Tuning a nanobody against the response regulator SaeR

This site on SaeR, a DNA-binding response regulator from Bacillota, poses a mixed chemical problem. A binder has to cover aromatic and aliphatic side chains around a helix while satisfying the polar groups of a neighbouring strand and loops.

Target sequence: MDKNKRETLVNGKRIDLTIKEFDLLWLLASENKRVFSKSELLERVWGYEYDGDANTINVHIFHLREKLQVSDDVPVFIKTVWGLGYKFEMEVTE

Starting nanobody: QVQLQESGGGLVQAGGSLRLSCAASGTILRFLIVGWYRQAPGKERELVAGIISRNILVYADSVKSRFTISRDNAKNTVYLQMNSLKPEDTAVYYCAAIDRSSSGSTYWGQGTQVTVSS

Predicted starting complex, target first:
């Protein structure tokens, strides 16, 4: 299966995610409110043997956030937990 | 404990439509990732469509514009509307849900067969 072929819609608007951006989103969302360290995200998304720049996570999080923000009324789903890492967080009003 | 039950599968001619339903028991799972996967004989199970929160929908490229995933939180049900069906859509379709707990447990239905004849 070609994993580069994923259509993503946010509030009905199409966005283009790279396979790494999609995998990052899927991982974070699968454990709502769990804080993932940068090293954990690198290992889980790029693989155990990835030994590259930790800034790779920051860049991908930045692009993912920007792509998900299709309009001002879309909630910020991906949160930074300073000193620890990143989490996906969905708040419930009801 | 969440239990998932698929329905709506069957035999349909190419070009036809089917609507799959996945009823969830137990707690309401409005914040879980919910989705449909399929597995054709001799193939790996693949993601067909998914919902992350109610805001983000994902589709495999092979089914985009033809399939629509939706959920009805009041009924604890996820739907897959499948239009313009092709023989290559033939597979067992599975509903899956990921628990919102930090453990991230995945729950699977038992599957429903979809067969598209030419």
């Amino acid at each position: 299966m070609d994993k580069n072929k994923r259509e993503t819609l946010v509030n009905g608007k199409r966005i283009d995610l790279t396979i790494k951006e999609f995998d990052l989103l899927w991982l974070l969302a699968s454990e709502n409110k769990r804080v993932f360290s940068k090293s954990e995200l690198l290992e889980r998304v790029w693989g155990y043997e990835y030994d590259g720049d930790a800034n790779t996570i920051n860049v991908h999080i930045f692009h993912l956030r920007e792509k998900l923000q299709v309009s001002d009324d879309v909630p910020v789903f991906i949160k930074t937990v300073w000193g620890l890492g990143y989490k996906f967080e969905m708040e419930v009003t009801e | 404990q969440v239990q998932l039950q698929e329905s709506g599968g069957g035999l349909v001619q190419a070009g036809g439509s089917l609507r799959l339903s996945c009823a969830a028991s137990g707690t309401i799972l409005r914040f879980l990732i919910v989705g449909w996967y399929r597995q054709a004989p001799g193939k790996e199970r693949e993601l067909v469509a998914g919902i992350i929160s109610r805001n983000i929908l994902v589709y495999a490229d092979s089914v985009k514009s033809r399939f629509t995933i939706s959920r009805d939180n009041a009924k604890n049900t996820v739907y897959l509307q499948m239009n313009s069906l092709k023989p290559e859509d033939t597979a067992v379709y599975y509903c899956a849900a990921i628990d919102r707990s930090s453990s991230g447990s995945t729950y699977w239905g038992q599957g429903t067969q979809v067969t598209v004849s030419s």

All structures and binding effects here are computational estimates that experiments would have to confirm. Numbering is sequential along each chain, not by an antibody scheme. Each variant is built on the baseline, the best design so far.

Initially, the nanobody's I33 (CDR1) and I52 (CDR2) lie against the target helix around W26 and A29. Further along CDR2, N55, L57 and Y59 make backbone hydrogen bonds to target N11, L9 and E7, respectively.

Variant 1. Owing to I33E+N55A+I56Y, the complex is predicted to weaken, and no reliable pose emerges. I33 had covered target W26, A29 and S30, while N55 and I56 had rested on target F77. Putting a charge against the helix, removing an amide and adding bulk could each hurt, but their effects cannot be separated.

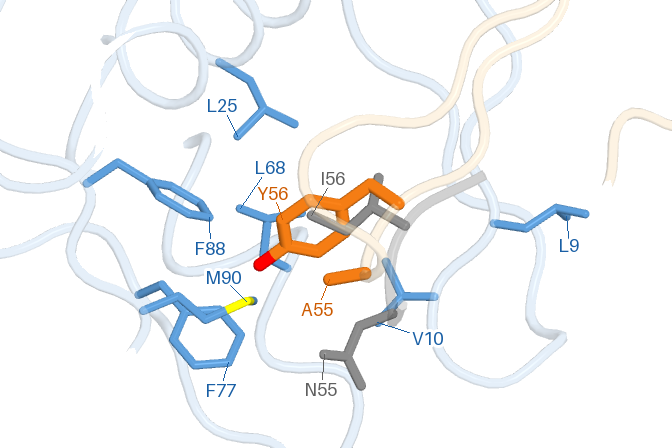
I56Y and N55A near target L9, V10, F77 and F88, with old side chains gray, new ones orange and target residues blue. Throughout, dashed lines are the polar contacts of just the one model drawn; the discussion ignores those that don't recur across predictions.

Variant 2. Predicted binding by F31D+I33R+I98V far surpasses the baseline's. R33 keeps the isoleucine's helix contacts and adds a hydrogen bond to the backbone of target W26, as suits a long aliphatic stem with a polar tip. D31 grazes target M90 and V92, where F31 had no stable partner, and V98 in CDR3 still meets target S30. All three replacements carry forward, sharing the credit.

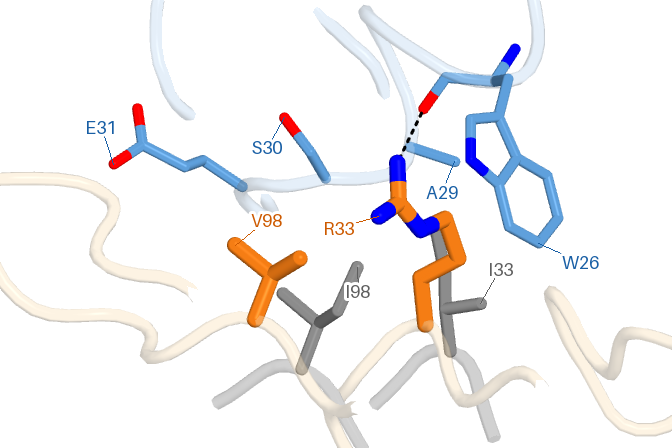
I33R and I98V beside target W26, A29, S30 and E31.

Variant 3. The V58T variant's modelled grip is tighter than before. Valine only nestled against target R6 and F22. The similarly shaped threonine keeps the F22 contact and hydrogen-bonds to target R6, T8 and the E7 backbone, so its hydroxyl probably suits this boundary between greasy and polar surface. Framework L47 also gains contact with target R6. V58T joins the baseline.

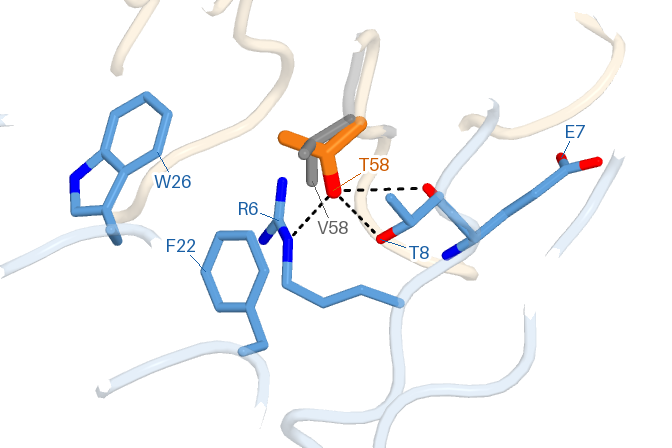
V58T among target R6, E7, T8 and F22.

Variant 4. The model says R33E+R54N+G104D greatly weakens the interface. E33 hydrogen-bonds to target W26 and the S30 backbone, but no longer lies against A29 and S30. Positions 54 and 104 lose their faint contacts with target T93 and E31, and T58 loses its bond to target R6. The new hydrogen bonds apparently do not offset these losses.

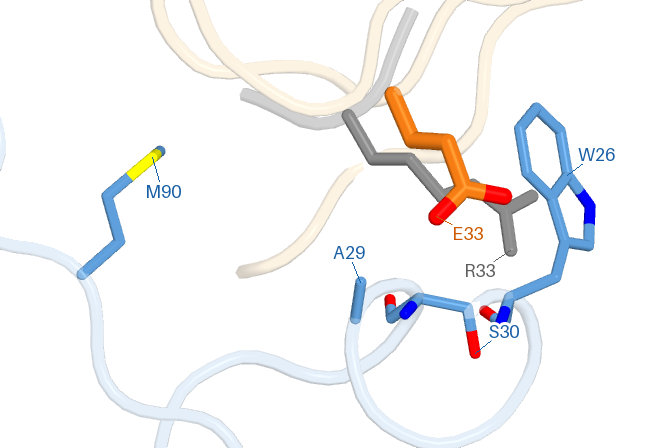
R33E beside target W26, A29 and S30.

Variant 5. As a variant of the baseline, D31F+S53R+L57E is a much weaker predicted binder. F31 trades light contact with target M90 through V92 for a brush with E94. R53 leans on target M90, which serine only skimmed, and E57 keeps the backbone bond to target L9 while adding packing there. N55 leaves target F77, but the contacts hardly explain so large a drop.

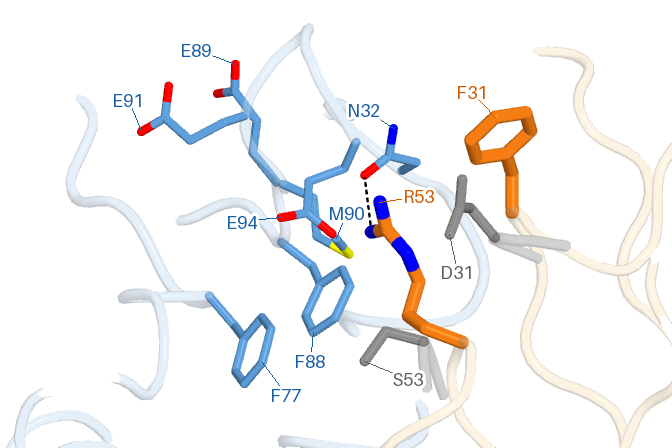
S53R and D31F near target F77, M90, E91 and E94.

Variant 6. Next is the binder carrying R30K+T58E+S103D, which is predicted to fall far short of the baseline and has no trustworthy pose. R30 and S103 were peripheral, whereas T58 fitted between target R6, T8 and F22. A longer, charged side chain in that spot is the likeliest culprit, though it is not tested alone.

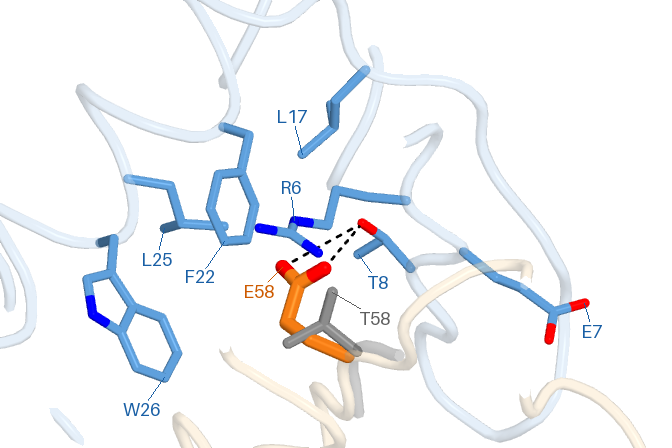
T58E near target R6, E7, T8 and F22.

Variant 7. With R33I, the computed complex weakens sharply. Isoleucine still covers target W26 and A29, but loses S30 and cannot donate arginine's hydrogen bond to the W26 backbone. I52 also slips off target A29, and T58 off target T8. In this background, arginine seems to help seat the wider interface.

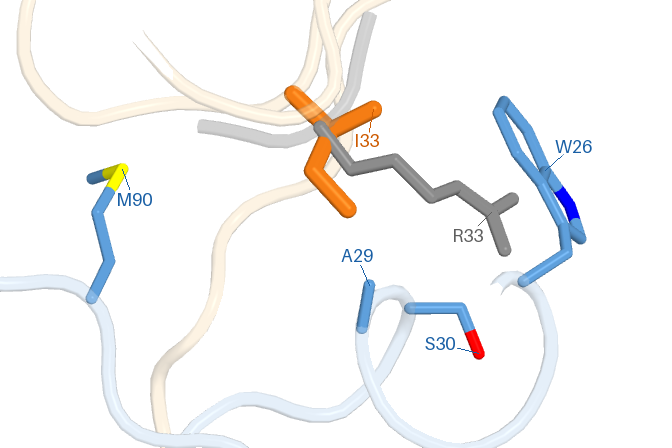
R33I against target W26, A29 and S30.

Variant 8. Binding by R30Y+L32Q+I56T is predicted to trail the baseline's by a wide margin. Y30 stays marginal near target T93, and Q32 loses leucine's slight contact with target M90. I56 sat against target F77, which the smaller, more polar threonine only grazes, and N55 leaves that ring too. Poorer hydrophobic coverage is a plausible cause.

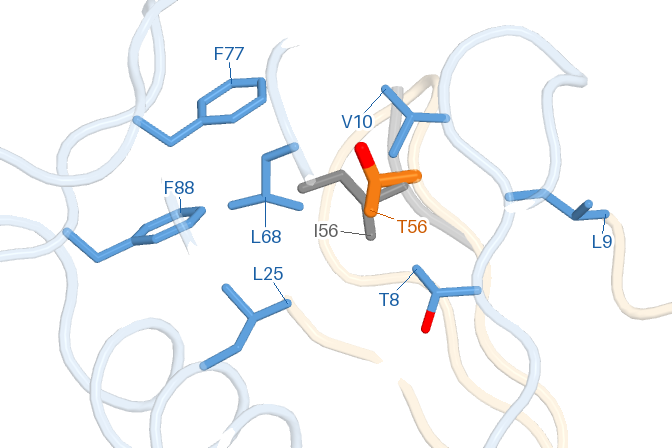
I56T near target L9, V10 and F77.

Variant 9. The D31Q variant's expected grip is looser than before. Glutamine settles on target V92, whereas aspartate lightly touched M90, E91 and V92. The contacts give no clear reason, but this single replacement suggests that aspartate's short reach or charge matters.

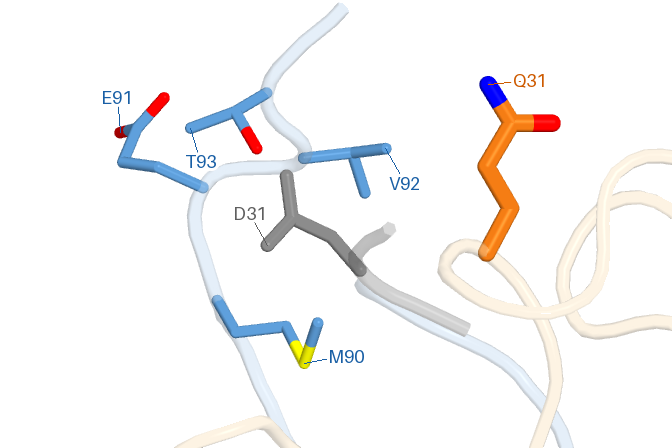
D31Q beside target M90, E91 and V92.

Variant 10. According to the model, R33E+I56S+Y59F badly weakens the interface, leaving no dependable pose. The replacements remove arginine from target W26 and shrink the side chain on target F77. Y59 bonded to target E7 through its backbone, which phenylalanine could also do, so the other two are likelier suspects.

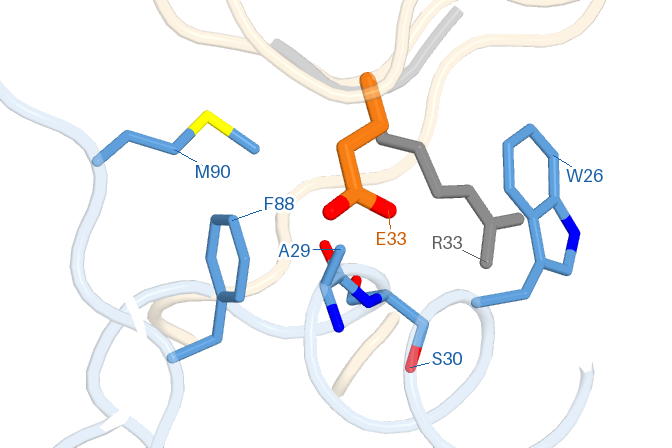
R33E near target W26, A29 and S30, with the variant laid onto the earlier design's pose.

Variant 11. Relative to the baseline, R33I+S53T+S101W is a much stronger predicted binder. S101 in CDR3 had no stable partner, but tryptophan's broad ring spreads over target N32, M90 and V92. T53, one methyl larger than serine, now packs against target F77 and F88. Nearby, R100 bonds to the backbone of target A29, and D31 engages target T93. I33 gives up arginine's hydrogen bond but covers target W26, A29 and S30. Since R33I alone was costly, the gain probably comes from one or both of its companions. All three carry forward.

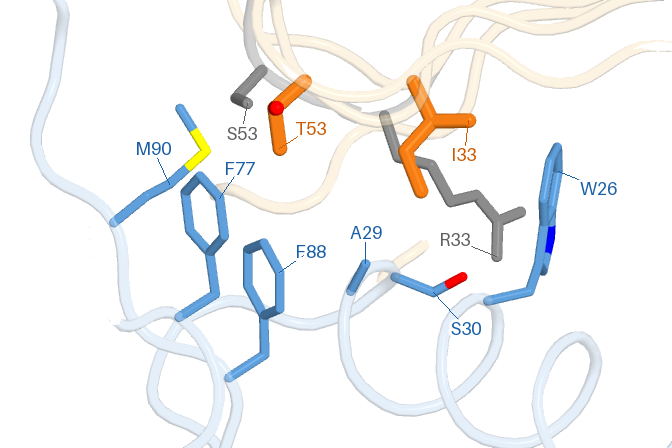
R33I and S53T near target W26, A29, F77 and F88.

Variant 12. The binder carrying D31Y+Y59L+R100S greatly underperforms the baseline in predicted binding, and its pose shifts. Y31 rests on target V92 without aspartate's hydrogen bonds to T93. S100 keeps a backbone bond to target N32 but loses arginine's reach to A29, S30 and M90, while L59 drifts away from target E7. With several anchors gone, no single replacement can be blamed.

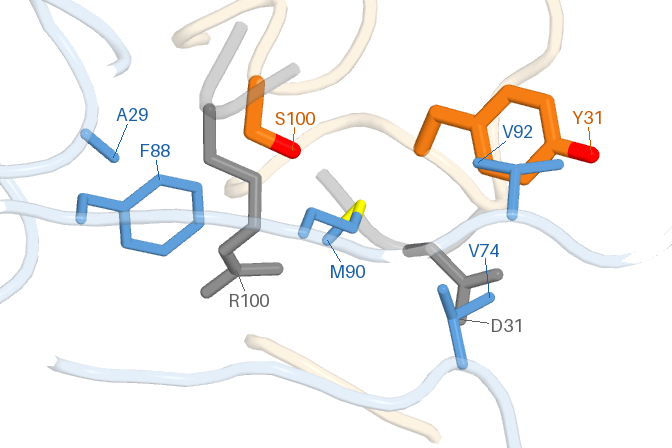
R100S and D31Y near target A29, F88, M90 and V92, with the old binder laid onto the new pose.

Variant 13. With Y59K, the complex is predicted to hold about as well as before. Lysine keeps the backbone bond to target E7, although I33 loses touch with target S30. Main-chain pairing presumably matters more here than the aromatic ring. The baseline keeps Y59.

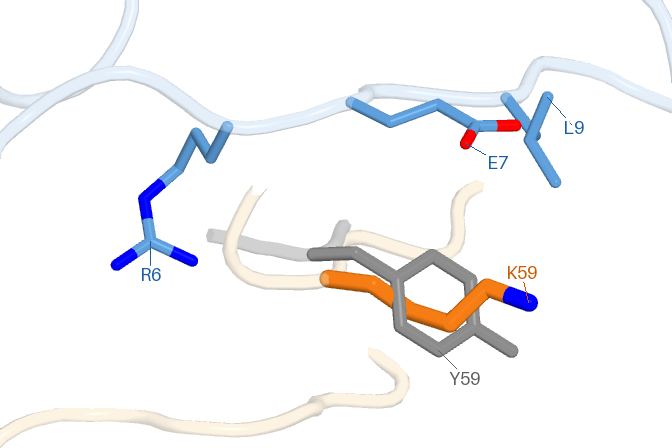
Y59K beside target R6, E7 and L9.

Variant 14. Modelled binding by D31E+N55K+W101V lags far behind the baseline's, in a different pose. E31 loses target M90 and T93, and V101 merely brushes target N32. K55 pairs with the backbone of target I15 instead of N11, suggesting that CDR2 has lost its alignment along the strand.

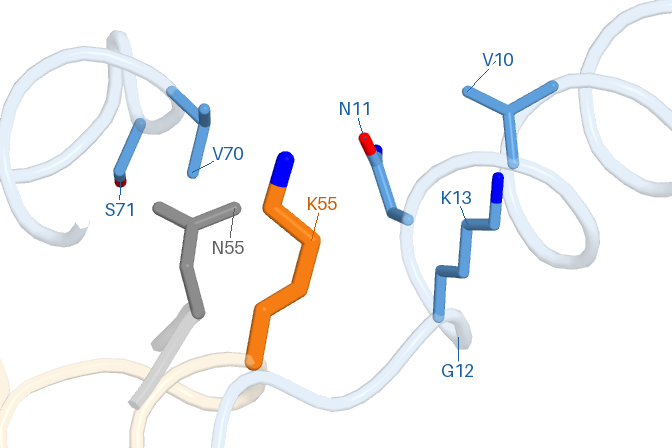
N55K near target V10, N11, G12 and K13, with the old binder laid onto the new pose.

Variant 15. The D31I+N55S+W101S variant's predicted grip is much looser than before. S55 preserves the hydrogen bonds to target N11 but leaves F77. I31 has no polar side chain for target T93, and S101 abandons the patch that tryptophan covered. Keeping the N11 bonds is apparently not enough to make up for these losses.

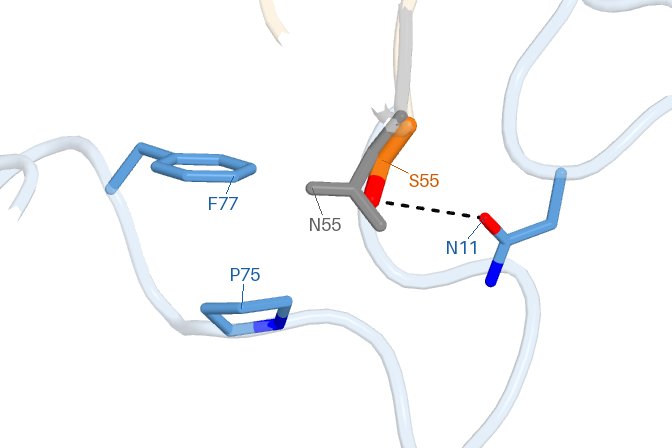
N55S near target N11, P75 and F77.

Variant 16. The model says R54K+T58S+S103D leaves the interface about as strong as before. S58 loses the bond to target E7 but retains the R6 hydrogen bond and F22 contact, consistent with a small hydroxyl side chain being useful there. K54 touches target T93 more lightly than arginine did, and D103, like serine, only skims target E31. The baseline stands.

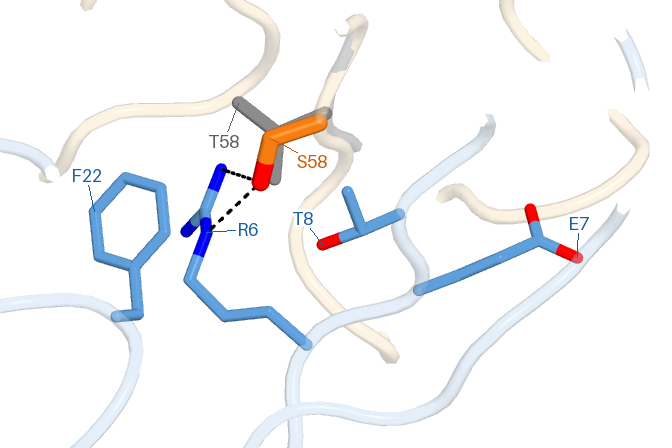
T58S among target R6, E7, T8 and F22.

The best design is variant 11, predicted to bind far better than the start and with a confidently modelled interface. It carries F31D+S53T+V58T+I98V+S101W, with position 33 back at isoleucine.

Final nanobody: QVQLQESGGGLVQAGGSLRLSCAASGTILRDLIVGWYRQAPGKERELVAGIITRNILTYADSVKSRFTISRDNAKNTVYLQMNSLKPEDTAVYYCAAVDRWSSGSTYWGQGTQVTVSS

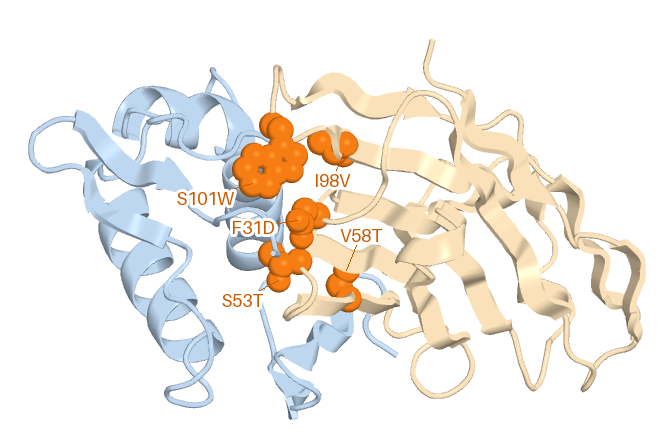
The final complex, with the target pale blue, the binder pale orange and side chains that differ from the start as orange spheres.

For this target, the predictions favor CDR2 backbone pairing along E7, L9 and N11, with a small hydroxyl side chain at binder position 58 between target R6 and F22. They favor hydrophobic cover for target W26 from binder L47, I52 and position 33, where the choice of arginine or isoleucine depends on the rest of the design. Target F77 is covered by binder T53, N55 and I56. Around target N32 and M90 through T93, the preferred combination is a short aspartate at 31, a long arginine at 100 and a large aromatic at 101.

Binder position 59 accepts lysine, and 54 and 103 appear to have some latitude. The predictions argue against replacing D31 and, on evidence from combined replacements only, against glutamate at 33 or 58 and small polar residues at 56 or 101.